# Mutating a nanobody against the clostridial protein GX148_01630

The target is the UPF0102 protein GX148_01630 from Clostridia: MNNSTFGRAGEEKAAAFLKIKGYKIIAVNYSSSGGEIDIVAFKRGTLSFTEVKSRSGDGFGLPHEAVDQAKQAKIKKAADGFLREQAAENKIPVYSKLLKRNIYRRIKKRRFDIVEVHMTRNLEAEHINIIENAF

The starting binder is a nanobody: EVQLVESGGGLVQPGGSLRLSCAASGFTIRSAIMAWFRQAPGKEREFVAESFGDDGPEYGASVVGRFTMSRDDSKNTVYLQMNSLRAEDTAVYYCAAMRLGPGNTFRKYWGQGTLVTVSS

Co-folded model of the target and the binder:
């Protein structure tokens, strides 16, 4: 399989994982200020800027992969861009199905997280882990 | 044991309607992303709709505006209301569930499918 297909499969699994954990997905593959954020998600006042790391392999219990400092800086620049472009007065629009409209929710905390997706060669996820406050 | 059982397929004329059901057992549908897919003869499986919790359903471009996904948590069942059916909607329709098991093990489950035929 090629890297583009593998990476997109990992991002799809990560988004599903975050949804199941109670996050609202705000954006995927968000680009701003020369950086990119894989997933922007929101849960109970916390805005997560999430980097997805996909792994293919047999290593159960291996250490999670770090994000190097250059990549961290780009993600942080993109996060600042997201806040300028999509948030006003520290609030973001989150669609409410109950009210059938956007509700502006206050951002109480922002976080830079990593979601690790361990997949089989058939693009099936075996295990998904989140490292909160990864940087 | 996780099981998904579709029903409600059949023969219908163009412009007609059908309602598909997918009864789930072995897990609570509220804890999973529930989805409908379809596969026409000789084609790859196509995304139709998905829903999770209280989030509004999302639809594939070919069915948006004509199909409505809903669910009944008390019956642990999801539905697909299909209106304004066209010949190209002819396919086997599959229910799917995506959930997390112990240790954040990600699993996807499929039903056996129900045939929808749209023909004069």

The site spans a target helix and nearby strands. On the helix, Ala16, Phe17 and Ile20 offer a nonpolar surface to the binder's three variable loops, CDR1 to CDR3. Target Lys19 and Lys24 form salt bridges with binder Glu50 and Asp55, and target Ile128 pairs its backbone with CDR3. Numbering is sequential along each chain rather than by an antibody scheme.

All structures here are predictions, and binding effects are computed from them, not measured. Each step mutates the template, meaning the best binder so far.

1. Ser31 to Thr in CDR1 accompanies Phe106 to Leu in CDR3. Ser31 grazes target Ile20, while Phe106 rests against target Lys13, Ala16, Ala125 and Ile128. In predicted binding, the pair makes the binder superior to the template, and both are kept. Thr31 still only grazes Ile20. Leu106 retains Lys13 and Ile128 and adds a backbone hydrogen bond with target Glu126. The smaller side chain may let the loop approach the strand, although neither mutation is tested alone.

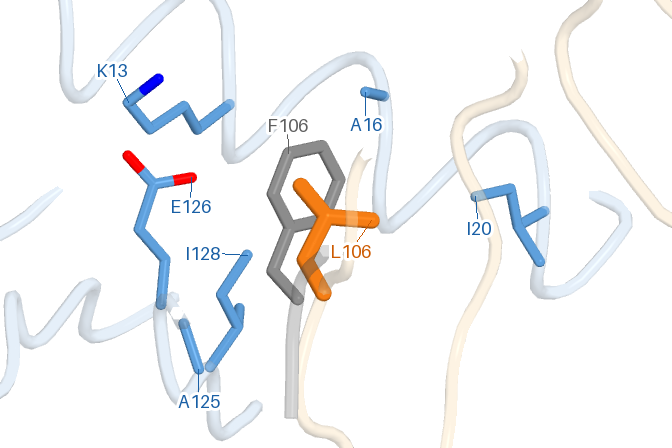
Phe106 to Leu, with the old side chain gray, the new one orange, and target residues including Lys13, Glu126 and Ile128 blue. These views use one predicted model apiece and draw its polar contacts as dashes; a bond that most other predictions lack is treated as absent in the text.

2. Gly56 to Pro in CDR2 comes with Met98 to Ile in CDR3. Gly56 lightly contacts target Lys97, and Met98 brushes target Ala16 and Ile20. The mutations are predicted to leave the nanobody binding more tightly, and both enter the template. Pro56 lies against target Tyr95, while Ile98 just reaches Ile20. Binder Asp54 now meets Lys97, and binder Asn104 gains a hydrogen bond to the target Ile128 backbone. Proline may supply a rigid, nonpolar partner for the tyrosine ring, but its share is uncertain.

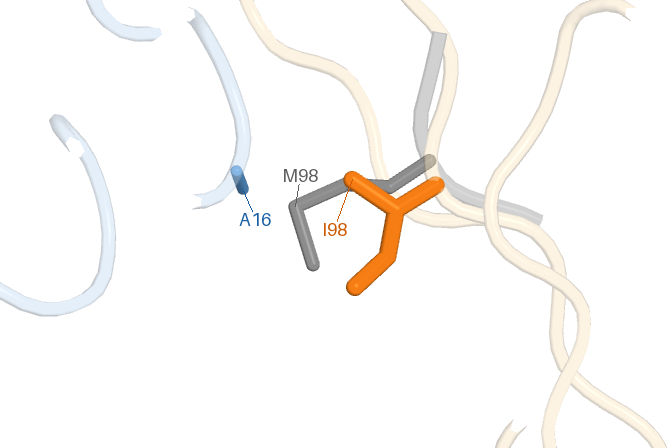
Met98 to Ile, beside target Ala16.

3. Phe52 to Ile in CDR2 is combined with Arg107 to Tyr in CDR3. Phe52 covers target Lys19 and Ile20, and Arg107 has no stable partner. The computed effect is roughly neutral for binding, so the template stands. Ile52 keeps both contacts and Tyr107 reaches target Ala125. However, binder Asn104 loses its recently gained hydrogen bond, and binder Lys108 approaches the like-charged target Lys13. Small gains and losses may cancel.

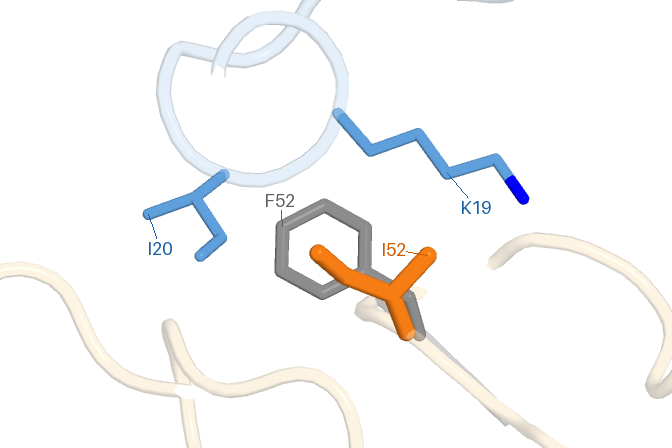
Phe52 to Ile, with target Lys19 and Ile20.

4. Phe52 to Tyr and Pro56 to Glu replace the ring on target Lys19 and Ile20 and the proline on target Tyr95. The variant's predicted binding is judged worse than the template's, and it is set aside. Tyr52 keeps its contacts and hydrogen-bonds to the Ile20 backbone. Glu56 still meets Tyr95, but binder Asp54 leaves target Lys97. Placing more polar groups against these surfaces may cost more than the new bond returns.

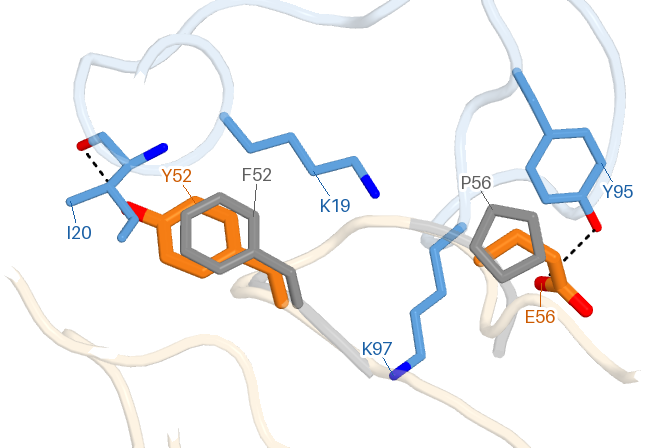
Phe52 to Tyr and Pro56 to Glu, with target Lys19, Ile20, Tyr95 and Lys97.

5. Pro56 to Ile changes only the residue lying against target Tyr95. In modelled binding, it puts the binder about on par with the template, and proline stays. Ile56 contacts the same tyrosine, suggesting that another nonpolar side chain can serve here without proline's backbone constraint.

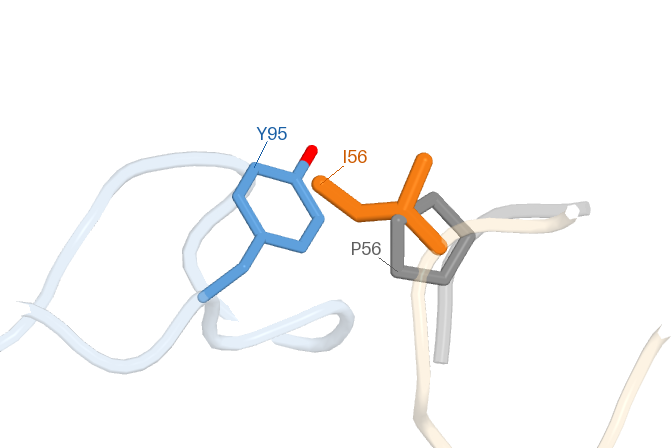
Pro56 to Ile, beside target Tyr95.

6. Lys108 to Ser alters a CDR3 residue with no lasting target contact. The mutation is expected to leave the nanobody binding more tightly, and it is carried forward. Ser108 pairs its backbone with target Glu124. Binder Asn104 settles against target Ile128, though losing a hydrogen bond to it, and binder Leu106 reaches target Phe17. Removing a long, positive side chain near target Lys13 plausibly helps the loop sit closer.

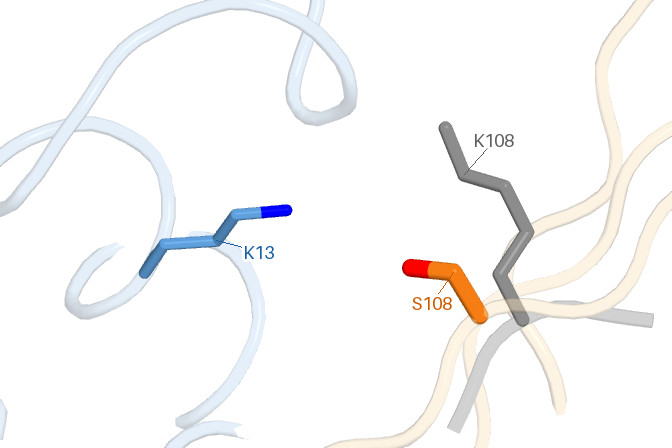
Lys108 to Ser, beside target Lys13.

7. Asp54 to Glu lengthens an acidic CDR2 side chain that touches target Lys97. The predicted effect is about neutral, and the template is unchanged. Glu54 keeps that contact, and binder Arg71 no longer lies near the lysine's like charge. A flexible lysine can probably accommodate an acid of either length.

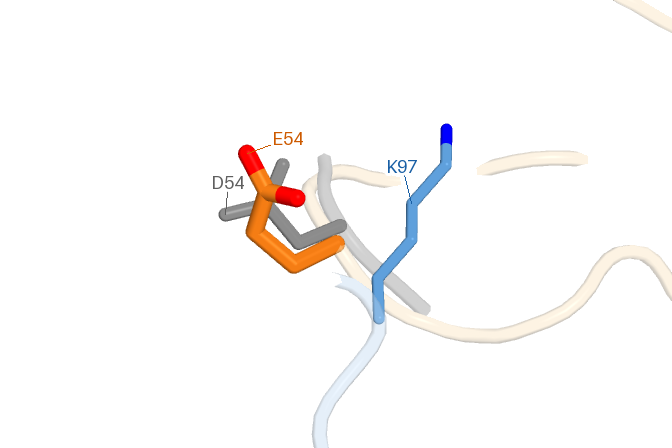
Asp54 to Glu, beside target Lys97.

8. Thr31 to Ser is paired with Asn104 to Gly in CDR3. Thr31 skims target Ile20, while Asn104 sits against target Phe17 and Ile128 and pairs its backbone with the latter. Modelled binding is judged far worse than the template's, and neither mutation is kept. Ser31 has no stable contact. Gly104 retains the backbone bond but none of the packing, and binder Leu106 loses Phe17. Glycine probably leaves a gap and loosens the loop, though position 31 may contribute.

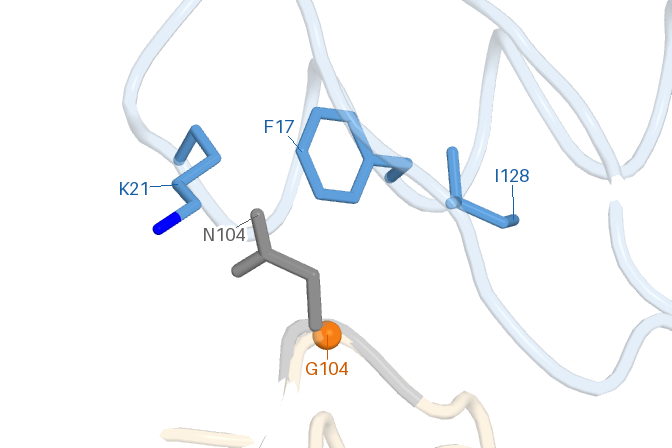
Asn104 to Gly, with target Phe17, Lys21 and Ile128.

9. Pro56 to Met comes with Leu100 to Trp in CDR3. Pro56 contacts target Tyr95, and Leu100 nestles among target Phe17, Ile20 and Lys21. In predicted binding, the pair makes the binder far inferior to the template, and it is dropped. The variant cannot be placed reliably on the target, so its contacts are unknown. Tryptophan may be too bulky for the leucine's niche, but an effect of methionine cannot be excluded.

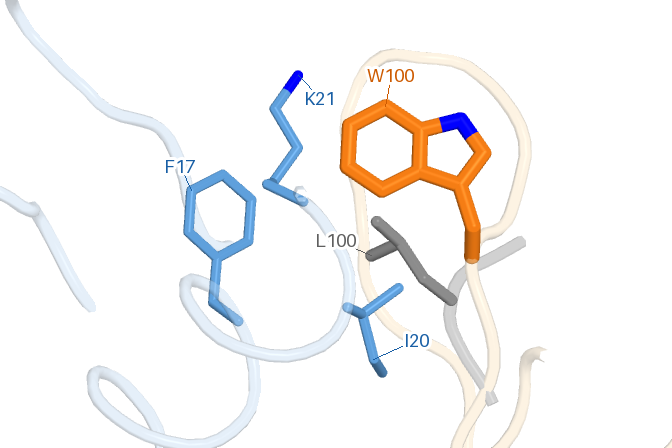
Leu100 to Trp, with target Phe17, Ile20 and Lys21.

10. Glu58 to Asp in CDR2 accompanies Ala96 to Gln in CDR3. Glu58 marginally contacts target Asn3 and Lys19, and Ala96 lies against target Phe6. The mutations are predicted to leave the nanobody binding less tightly, and are not adopted. Asp58 grazes only Lys19, and Gln96 loses Phe6. Binder Asp55 gains packing against target Lys24, but binder Asn104 and Leu106 lose theirs against target Ile128 and Phe17, respectively. A larger, polar residue may fit poorly beside Phe6, and the shorter acid may also matter.

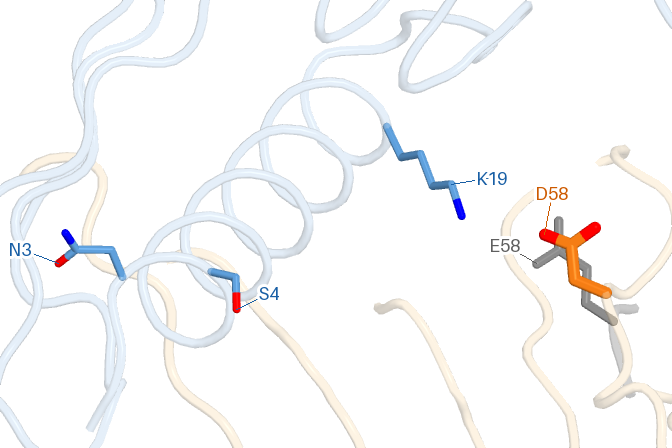
Glu58 to Asp, with target Asn3, Ser4 and Lys19.

11. Phe52 to Ile returns, now with Asp54 to Asn. Phe52 rests on target Lys19 and Ile20, and Asp54 on target Lys97. The computed effect is unfavorable for binding, so the template remains. Ile52 holds only Lys19, Asn54 still touches Lys97, and CDR3 loses the same packing as in step 10. Because Ile52 is tolerated in step 3 and Glu54 in step 7, the missing negative charge is a reasonable suspect, though it is not isolated.

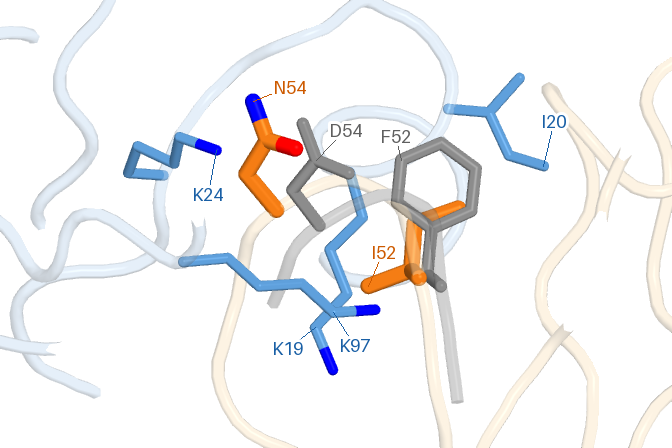
Phe52 to Ile and Asp54 to Asn, with target Lys19, Ile20, Lys24 and Lys97.

12. Ile33 to Val and Ala35 to Trp both fall in CDR1. Ile33 contacts target Ala16, Lys19 and Ile20, and Ala35 contacts target Phe6. Predicted binding is judged worse than the template's, and the variant is discarded. Val33 loses Lys19, and Trp35 finds no stable partner. Binder Ile98 gains target Lys13, but CDR3 again sheds packing against target Ile128 and Phe17. Valine may be too short for its place, tryptophan too large, or both.

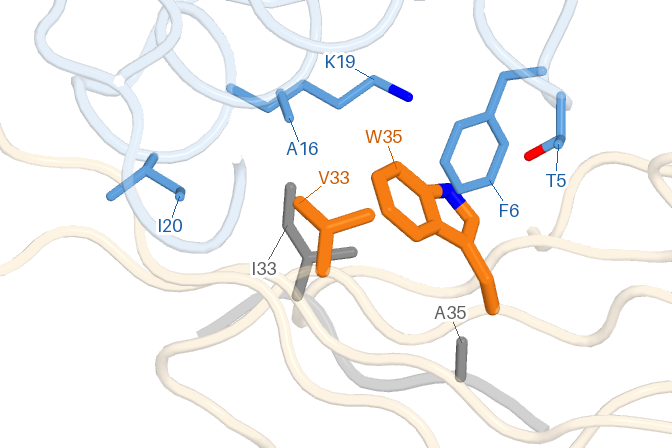
Ile33 to Val and Ala35 to Trp, with target Thr5, Phe6, Ala16, Lys19 and Ile20.

13. Pro56 to Lys is combined with Asn104 to Gly. The proline touches target Tyr95, and the asparagine target Phe17 and Ile128. In modelled binding, the pair makes the binder inferior to the template, which is retained. Lys56 still meets Tyr95, Gly104 keeps only its backbone bond, and binder Leu106 parts from Phe17. The resemblance to step 8 points toward the missing asparagine side chain.

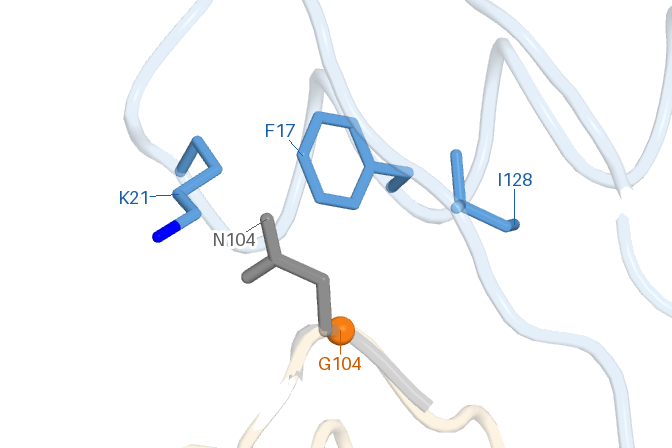
Asn104 to Gly, beside target Phe17, Lys21 and Ile128.

14. Arg30 to Ser in CDR1 joins Asn104 to Gly. Arg30 makes no persistent contact, whereas Asn104 lies against target Phe17 and Ile128. The mutations are expected to leave the nanobody binding less tightly, and are not kept. Ser30 remains unengaged, and Gly104 again holds only by its backbone. Binder Thr105 replaces Arg107 against target Ala125, and binder Leu106 loses Phe17. A decline alongside three different partner mutations makes glycine the likely common cause.

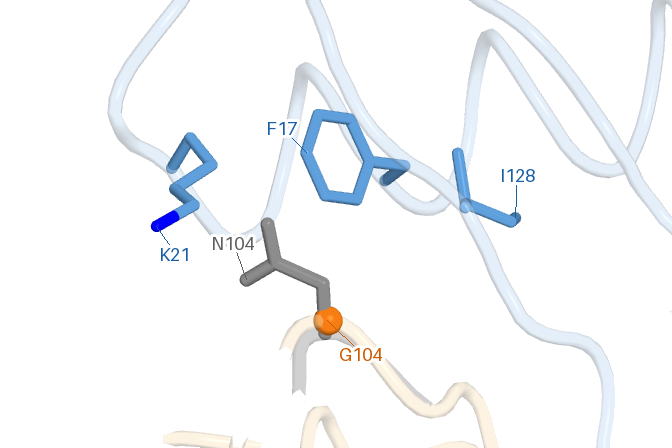
Asn104 to Gly, shown among target Phe17, Lys21 and Ile128.

15. Gly53 to Arg in CDR2 comes with Gly101 to Leu in CDR3. Gly53 grazes target Lys97, and Gly101 has no regular partner. The predicted effect is favorable for binding, and both enter the template. Neither new residue contacts the target consistently, so direct contacts do not explain the result. Binder Arg107 trades target Ala125 for a salt bridge with target Glu124, and binder Arg71 is no longer near Lys97. Replacing flexible glycines may act indirectly by shaping the loops.

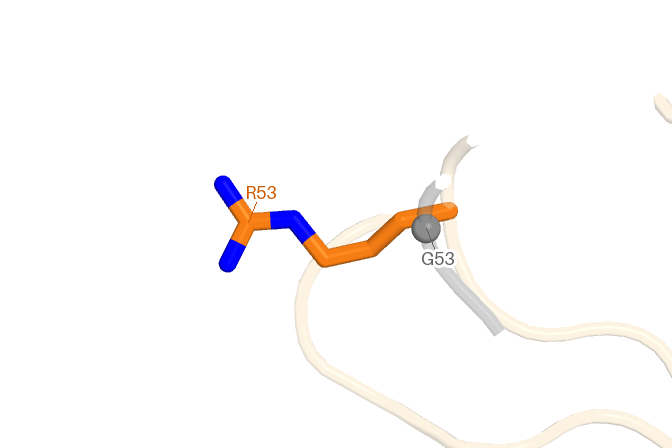
Gly53 to Arg, with no target residue near enough to be drawn.

The design from step 15 is the best overall, with a confidently modelled interface and far better predicted binding than the start. It carries Thr31, Arg53, Pro56, Ile98, Leu101, Leu106 and Ser108.

Its sequence is: EVQLVESGGGLVQPGGSLRLSCAASGFTIRTAIMAWFRQAPGKEREFVAESFRDDPPEYGASVVGRFTMSRDDSKNTVYLQMNSLRAEDTAVYYCAAIRLLPGNTLRSYWGQGTLVTVSS

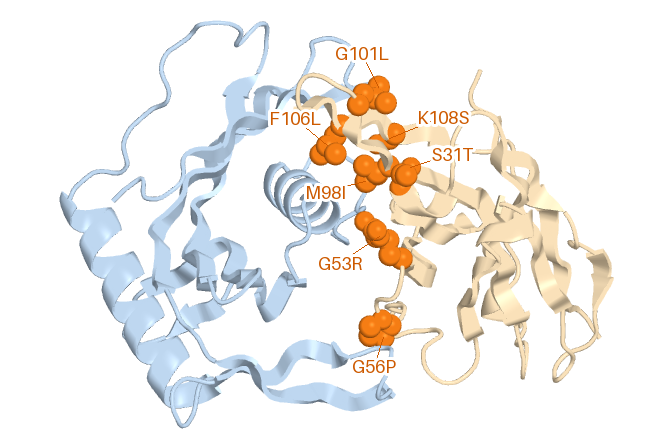
The final complex, with the target pale blue, the binder pale orange and side chains that differ from the start as orange spheres.

The predictions favor a binder that covers the target helix with nonpolar side chains: Ile33 and Phe52 over target Lys19 and Ile20, and leucines at 100 and 106 around target Phe17. Small binder residues at 35 and 96 join Phe37 and Ile98 against target Phe6, while proline or isoleucine at 56 suits target Tyr95. CDR3 pairs its backbone with target Glu126 and Ile128, with Asn104 adding side-chain packing.

Around this core, the predictions favor complementary charge. Binder Glu50 and Glu58 meet target Lys19, Asp55 meets target Lys24, an acid at 54 meets target Lys97, and Arg107 meets target Glu124. Near target Lys13, serine is preferred to lysine at 108. The clearest thing to avoid is glycine at 104. Paired mutations also caution, less certainly, against bulk at 35, 96 or 100, shorter side chains at 33 or 58, charge at 56, and loss of the acid at 54.